Side-chain preferences of a minibinder against a (2Fe-2S)-binding protein

The target is a (2Fe-2S)-binding protein from Myxococcota.

Target sequence: MTTIRFEPANYEVKDVAPGTALVDVTDEHPGAEVPFSCRSASCGTCRIEIVEGAEGLSEIDDDEQDVLDIFGNEPRVRLCCQTKLVKDVPRLVVRVCDPD

Starting minibinder sequence: SNMSPLERAKKELEEVVKEADKVKDEKARKYIKSAKKDGYELLKELEKMDPKDDPLEYKLYMRALIGDIIFLIKYAEYMKKKNN

In silico complex, binder last:
């Protein structure tokens, strides 16, 4: 089970199991303050920076990478809507990116 | 200015859509069409919402609308560089 911390909201969700899509967590927890629009890797609204725990996350596929390319491929930045916890880590820390 | 933040966002969305519509690349037009649709849908929802009823939801919808506007700006700029 993994604890996920969302910044800058400073919101924690405990006991998240492998196989959980981050969007399912944020849908149940609006206090995480992750904004969404398309949910289908066709915008950059839900960009997050993976501060800690990236080793537990799903790989970036081509559709996600296409959108990240538009925003300059900043280190450790992903789309929340395309990110899934695939193995336990002690902590996952994500930070919501500014819209610019 | 006497414009509300939502009114400013609406005007900016309309302006960036005009620029984004100039992009001809077929793959880019798919993404632009999606961002336009999402942006106008969010605008419709925001116009119906009272921020006092659910301030967090309103804030997140506004952030999403601004995100679509920025995406349209970024994609148009990206395509200009790519085609030059």
């Amino acid at each position: 089970m993994t604890t996920i911390r969302f910044e800058p909201a400073n919101y924690e969700v405990k006991d998240v199991a492998p196989g959980t899509a981050l969007v399912d967590v944020t849908d149940e927890h609006p206090g995480a303050e992750v904004p969404f629009s398309c949910r289908s890797a066709s915008c950059g609204t839900c960009r997050i920076e993976i501060v800690e725990g990236a080793e537990g996350l799903s790989e970036i596929d081509d559709d996600e990478q296409d959108v990240l390319d538009i925003f300059g491929n900043e280190p450790r930045v992903r789309l929340c809507c395309q990110t899934k916890l695939v193995k336990d880590v002690p902590r996952l820390v994500v930070r919501v990116c500014d819209p610019d | 200015s006497n414009m509300s933040p939502l009114e400013r966002a609406k005007k900016e969305l309309e302006e960036v859509v005009k620029e984004a519509d100039k992009v001809k690349d077929e793959k880019a037009r798919k993404y632009i069409k999606s961002a336009k649709k999402d942006g106008y849908e969010l605008l419709k929802e925001l116009e119906k919402m009272d921020p006092k009823d659910d301030p967090l939801e309103y804030k997140l919808y506004m952030r999403a609308l601004i995100g679509d506007i920025i995406f349209l700006i970024k994609y148009a700029e990206y395509m200009k560089k790519k085609n030059n």

All structures and outcomes described here are computed predictions, untested by experiment.

The first step, p.Asp38Phe in helix 2 of the binder, scores above the starting design. The aspartate lies against target Cys38, whereas the phenylalanine covers both Cys38 and its neighbour Ser37. Elsewhere, binder Tyr31 loses its hydrogen bond to target Asp66. The gain could come from the broader contact or from removing a carboxylate that is costly to shield from water, and this step alone cannot separate the two. The variant becomes the reference, the design on which further mutations are made and against which they are judged.

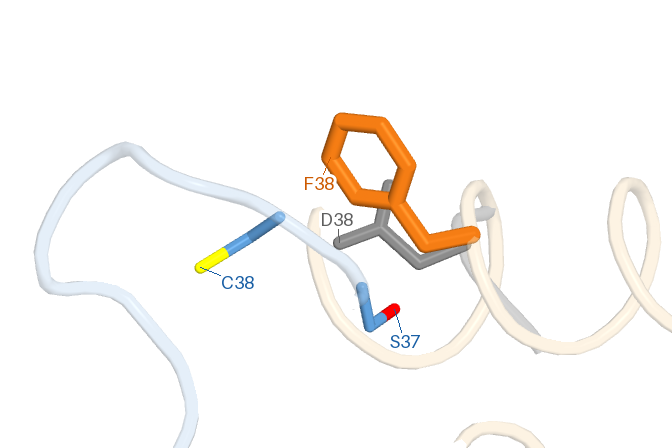
The p.Asp38Phe site, with the old side chain in gray, the new one in orange, and target Ser37 and Cys38 in blue. In every panel, a dashed line is a polar contact in that particular model; the text goes by what most predictions agree on, which may be fewer bonds.

In helix 3, p.Ile70Val scores level with the reference. Both side chains rest on target Pro99. Valine is one carbon smaller but remains branched and nonpolar, which appears sufficient against the proline ring. The reference keeps its isoleucine.

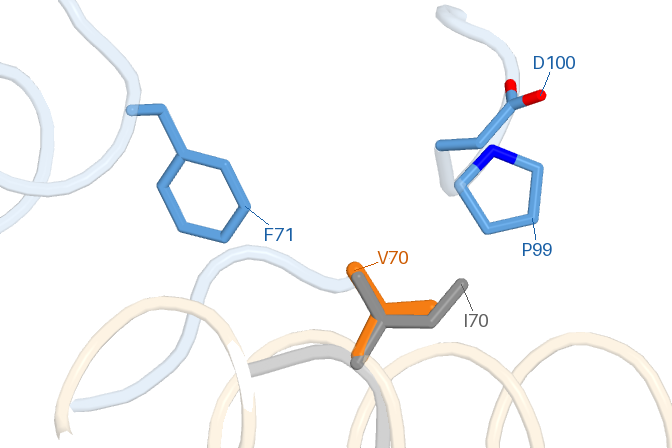
Binder mutation p.Ile70Val beside target Phe71, Pro99 and Asp100.

Further along that helix, p.Tyr75Ile is predicted to improve binding. Tyrosine and isoleucine both contact target Ile70, but the surroundings change: binder Tyr31 now reaches target Ile70 too, and binder Phe71 extends to target Ser42 and Val67. A hydrogen bond between binder Ser34 and target Ser42 is lost. The smaller aliphatic side chain plausibly lets the nearby rings settle closer to the target's nonpolar helical surface. The mutation is carried forward.

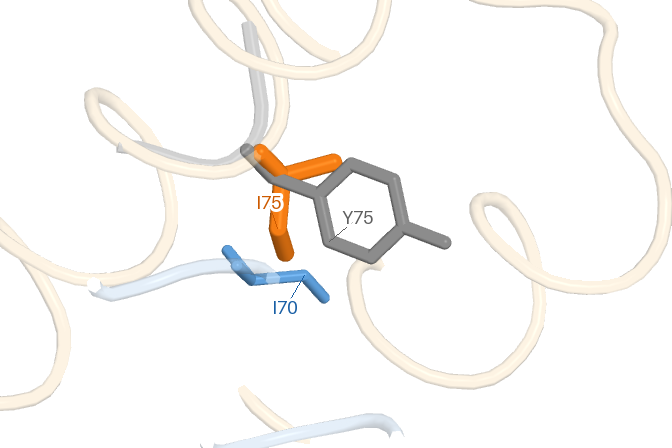
Binder mutation p.Tyr75Ile against target Ile70.

With p.Phe38Ile, predicted binding is essentially unchanged. Isoleucine preserves the contacts that phenylalanine makes from helix 2 to target Ser37 and Cys38, so this loop does not seem to require an aromatic partner here. Phe38 stays in the binder.

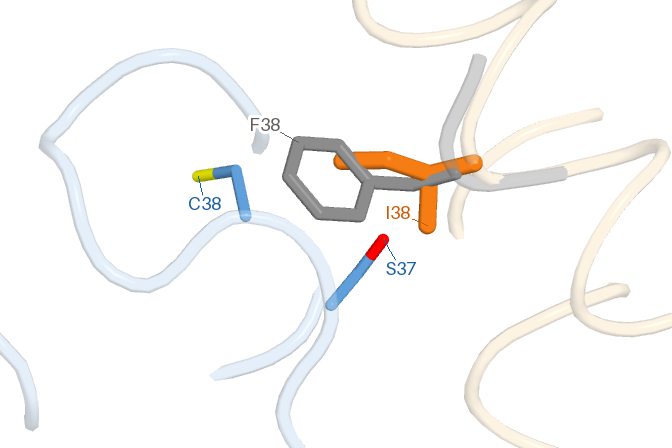
The p.Phe38Ile site with target Ser37 and Cys38.

One turn along helix 2, p.Leu42Phe is superior by the score. The leucine only grazes target Ser37, while the phenylalanine sits against it. The longer reach of the ring probably fills space beside the loop that leucine leaves open. Phe42 joins Phe38 and Ile75 in the reference.

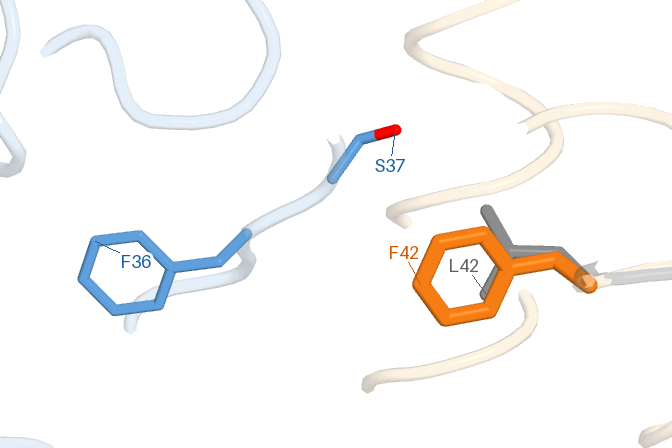
Close-up of p.Leu42Phe near target Phe36 and Ser37.

The next step, p.Ala64Ile in helix 3, is predicted to impair binding. Alanine makes only marginal contact with target Phe36, Ser37 and Thr45, and isoleucine presses on these and on Pro35. Other contacts give way, however: binder Phe42 leaves target Ser37, binder Leu56 leaves target Pro30, and the salt bridge from binder Lys59 to target Glu33 breaks. The added bulk may wedge the helix away from its former fit, costing more than it gains locally. Alanine is retained.

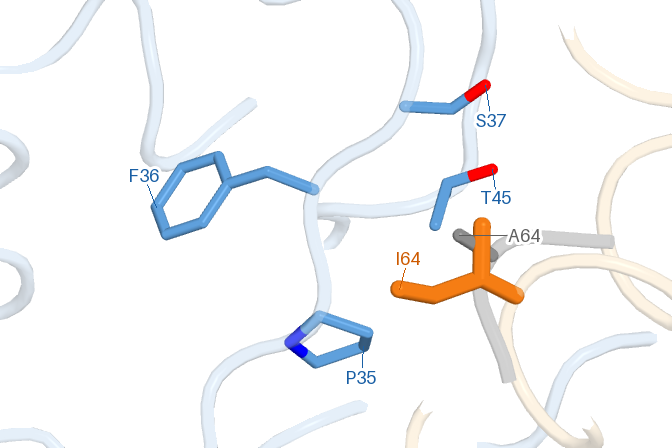
The p.Ala64Ile site among target Pro35, Phe36, Ser37 and Thr45.

Also in helix 3, p.Phe71Ile scores about the same as the reference. The binder's ring spans target Ser42, Cys43, Val67, Ile70 and Phe71, of which isoleucine keeps only Cys43 and Phe71. Meanwhile binder Ala64 comes to rest on target Ser37, and binder Ile70 on target Phe71. These adjustments may compensate for the smaller footprint. The mutation is not adopted.

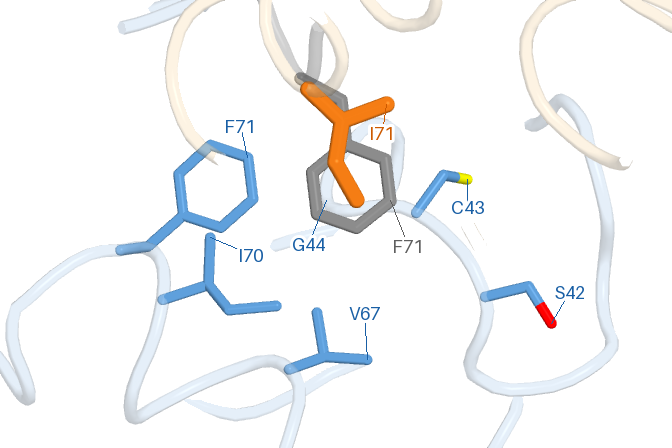
Binder mutation p.Phe71Ile with target Ser42, Cys43, Gly44, Val67, Ile70 and Phe71.

Introducing p.Ser34Glu into helix 2 makes no appreciable difference to the score. Serine lies at the edge of contact with target Cys38 and Ser42, and the longer glutamate forms a hydrogen bond to that Ser42. Such a bond replaces others made with water, which may explain why it brings no net benefit. The binder keeps Ser34.

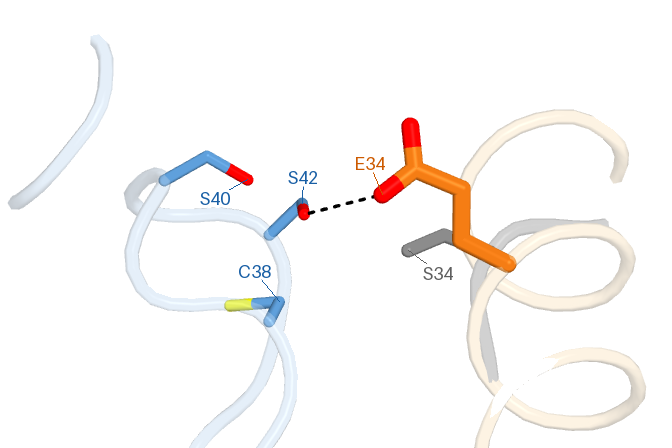
Close-up of p.Ser34Glu with target Cys38, Ser40 and Ser42.

The p.Phe38Lys variant is on a par with the reference by the score. Lysine gives up the ring's packing against target Ser37 and Cys38 and merely brushes Ser37. Since that packing can be lost without evident cost, the gain in the first step more likely reflects removal of the aspartate, perhaps of its negative charge, than addition of a ring. Phenylalanine remains in place.

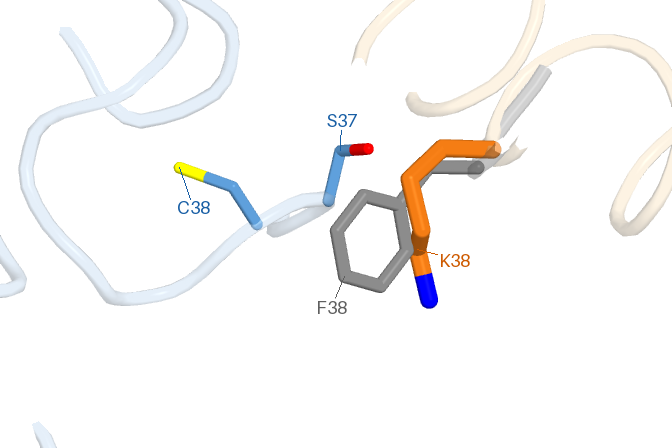
Binder mutation p.Phe38Lys beside target Ser37 and Cys38.

In the middle of helix 3, p.Asp68Tyr scores far below the reference. The aspartate's hydrogen bond to target Ser37 is replaced by packing of the tyrosine against target Cys43 and Thr45. Binder Phe42 also shifts from target Ser37 to Phe36, and binder Leu60 from target Pro35 to Pro30. The lost bond may help to position the binder on this loop, a role that a bulky ring does not take over. Aspartate is kept.

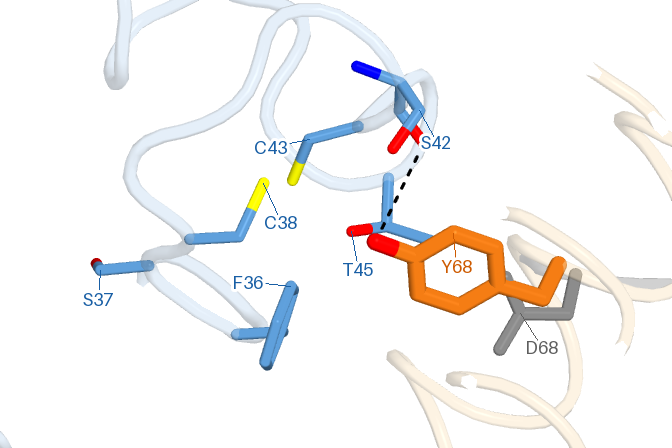
The p.Asp68Tyr site with target Phe36, Ser37, Cys38, Ser42, Cys43 and Thr45.

Earlier in the same helix, p.Leu60Val is predicted to impair binding severely. Both residues touch target Glu33 and Pro35, so the contacts do not explain the loss. Valine is shorter, branches closer to the backbone and is less favorable in a helix, any of which might contribute. The reference retains leucine.

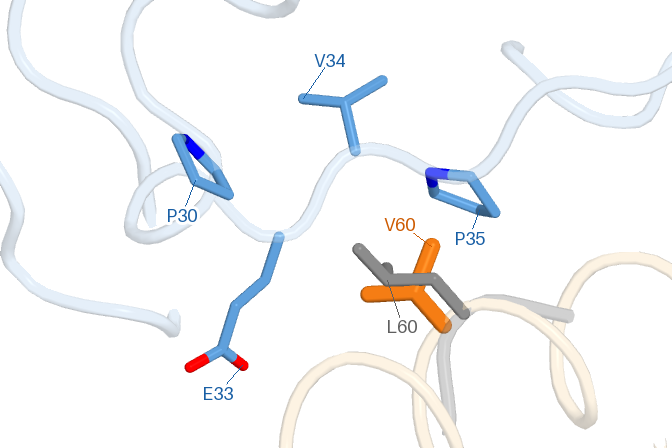
Close-up of p.Leu60Val with target Pro30, Glu33, Val34 and Pro35.

At the adjacent position, p.Lys59Leu is inferior by the score. Lysine forms a salt bridge with target Glu33, whereas leucine finds no lasting contact with the target. A long, positively charged side chain suits this acidic loop residue, and loss of the pairing is the likeliest cause of the decline. The mutation is set aside.

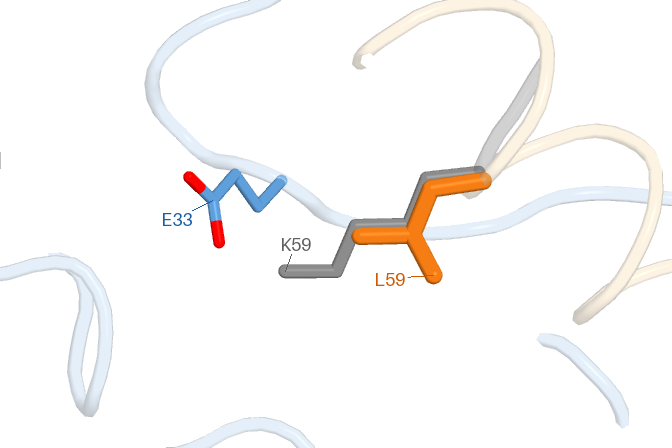
Binder mutation p.Lys59Leu opposite target Glu33.

Back in helix 2, p.Phe38Tyr leaves predicted binding much as it is. Tyrosine holds the contact with target Cys38 but not that with Ser37. Phenylalanine, isoleucine, lysine and tyrosine thus perform similarly despite their different chemistry, which supports the view that this position is permissive but poorly suited to aspartate. The reference is unchanged.

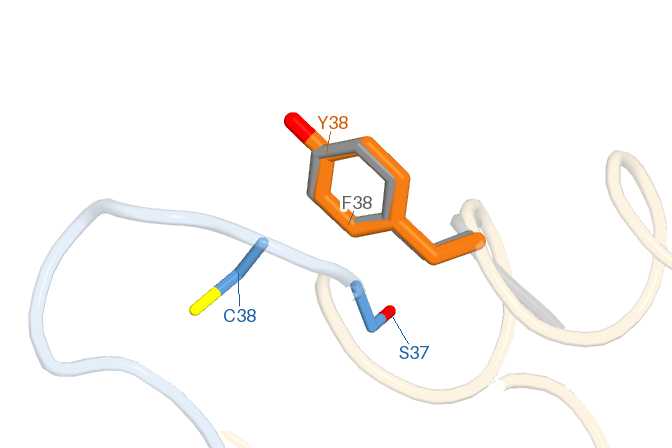
Close-up of p.Phe38Tyr with target Ser37 and Cys38.

Near the beginning of helix 3, p.Leu56Ile scores roughly level with the reference. Leucine lies against target Pro30 and Glu33, and its isomer only skims them. Close packing at this end of the interface therefore seems to contribute little. Leucine stays.

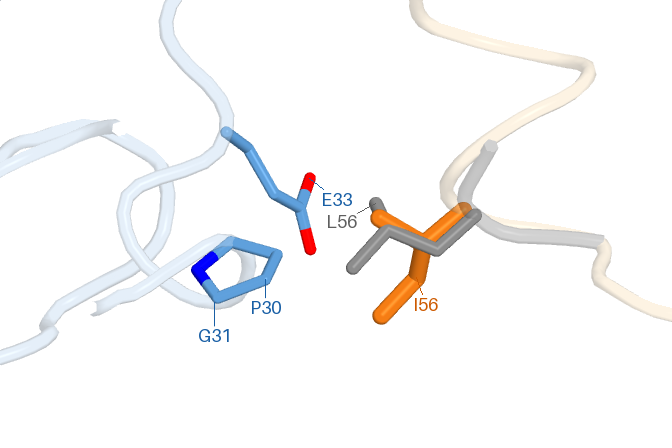
The p.Leu56Ile site near target Pro30, Gly31 and Glu33.

At the same position, p.Leu56Tyr scores below the reference. Tyrosine maintains the contacts with target Pro30 and Glu33 and adds a hydrogen bond to the backbone of Pro30, so the contacts offer no clear reason for the decline. Given that isoleucine is tolerated, the larger, more polar ring may simply be harder to accommodate. It is not carried forward.

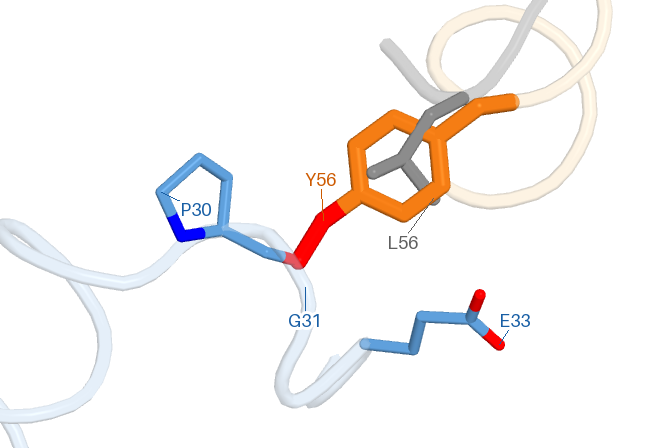
Binder mutation p.Leu56Tyr with target Pro30, Gly31 and Glu33.

The helix 3 mutation p.Asp68Thr is greatly inferior by the score. Threonine lacks the hydrogen bond to target Ser37 and scarcely reaches target Thr45. Binder Phe42 again loses target Ser37, while binder Leu60 and Tyr61 gain contact with target Phe36. Because a small replacement and a large one both incur a heavy penalty, bulk alone is an unlikely cause. The common loss is the carboxylate and its bond to Ser37, which may also hold that target residue within reach of binder Phe42. Asp68 remains in the reference.

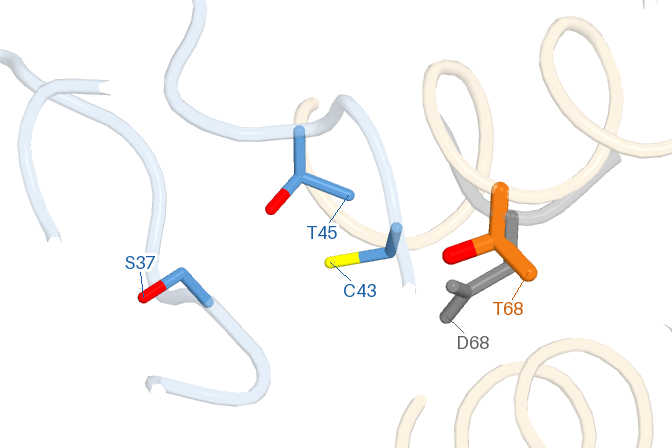
Close-up of p.Asp68Thr with target Ser37, Cys43 and Thr45.

The p.Leu60Met mutation is predicted neither to improve nor to impair binding appreciably. Methionine keeps leucine's contacts with target Glu33 and Pro35 and adds Val34, although binder Ile66 parts from target Pro99. Set beside the valine result, this suggests that the position needs a nonpolar side chain with adequate reach and perhaps no branch at the beta carbon. Leucine is again retained.

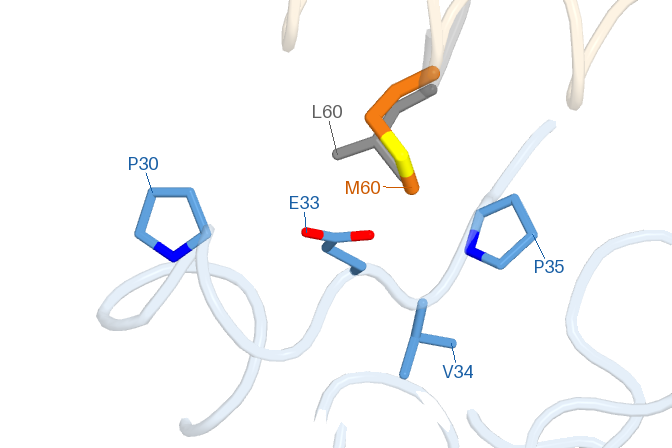
The p.Leu60Met site beside target Pro30, Glu33, Val34 and Pro35.

Toward the end of helix 3, p.Tyr78Phe is comparable to the reference by the score. Either ring lies on target Asp69 and Ile70, so the hydroxyl group appears dispensable. The binder keeps Tyr78.

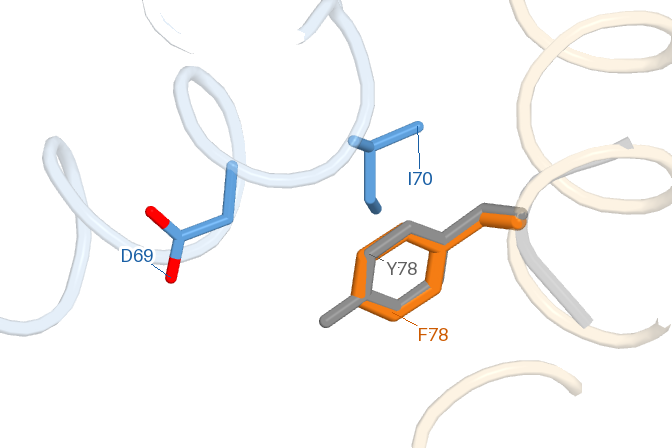
Binder mutation p.Tyr78Phe against target Asp69 and Ile70.

In helix 2, p.Ser34Thr has no clear effect on predicted binding. Where serine makes only glancing contact with target Cys38 and Ser42, threonine, with its extra methyl group, rests against Ser42. As with glutamate, a closer approach to this target serine brings no evident advantage, and the mutation is not kept.

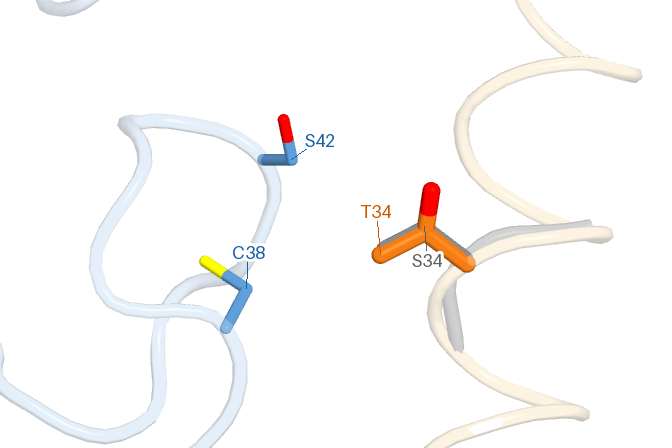
Close-up of p.Ser34Thr with target Cys38 and Ser42.

The best design of the series is p.Asp38Phe/p.Leu42Phe/p.Tyr75Ile. It scores far above the starting design, and its interface is predicted with confidence.

Final minibinder sequence: SNMSPLERAKKELEEVVKEADKVKDEKARKYIKSAKKFGYEFLKELEKMDPKDDPLEYKLYMRALIGDIIFLIKIAEYMKKKNN

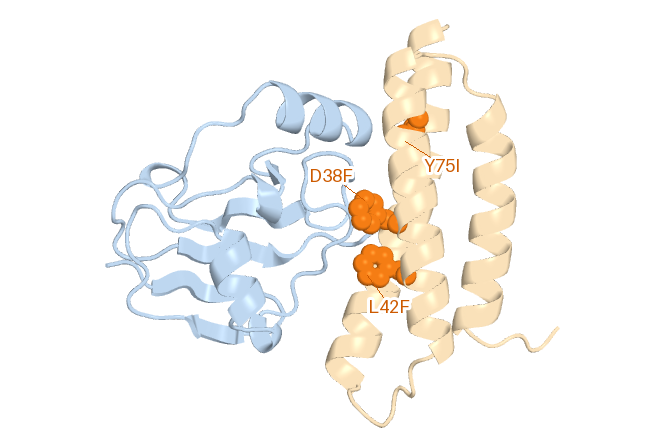
The whole final complex, with the target in pale blue, the binder in pale orange and the side chains of p.Asp38Phe/p.Leu42Phe/p.Tyr75Ile as orange spheres.

The predictions favor a binder whose helix 3 fits closely against the target loop from Glu33 to Ser37. The most sensitive binder positions tested are 68, where aspartate forms a hydrogen bond to target Ser37, and 60, where leucine or methionine covers target Glu33 and Pro35. Lysine at binder position 59 supplies the countercharge to target Glu33, and the small alanine is preferred to isoleucine at 64. From helix 2, phenylalanine at 42 reaches target Ser37 better than leucine does, while position 38 accepts aromatic, aliphatic or basic side chains.

On the target helix bearing Val67, Ile70 and Phe71, the modelled interface is largely nonpolar. Isoleucine is favored over tyrosine at binder position 75, with latitude at binder positions 70 (isoleucine or valine), 71 (phenylalanine or isoleucine) and 78 (tyrosine or phenylalanine). Binder Tyr31 also covers this helix and binder Lys27 pairs with target Asp66, although neither is tested by mutation. In the binder, the predictions disfavor aspartate at 38, tyrosine at 56, loss of the charge at 59 and added bulk at 64, and most strongly valine at 60 and tyrosine or threonine in place of Asp68.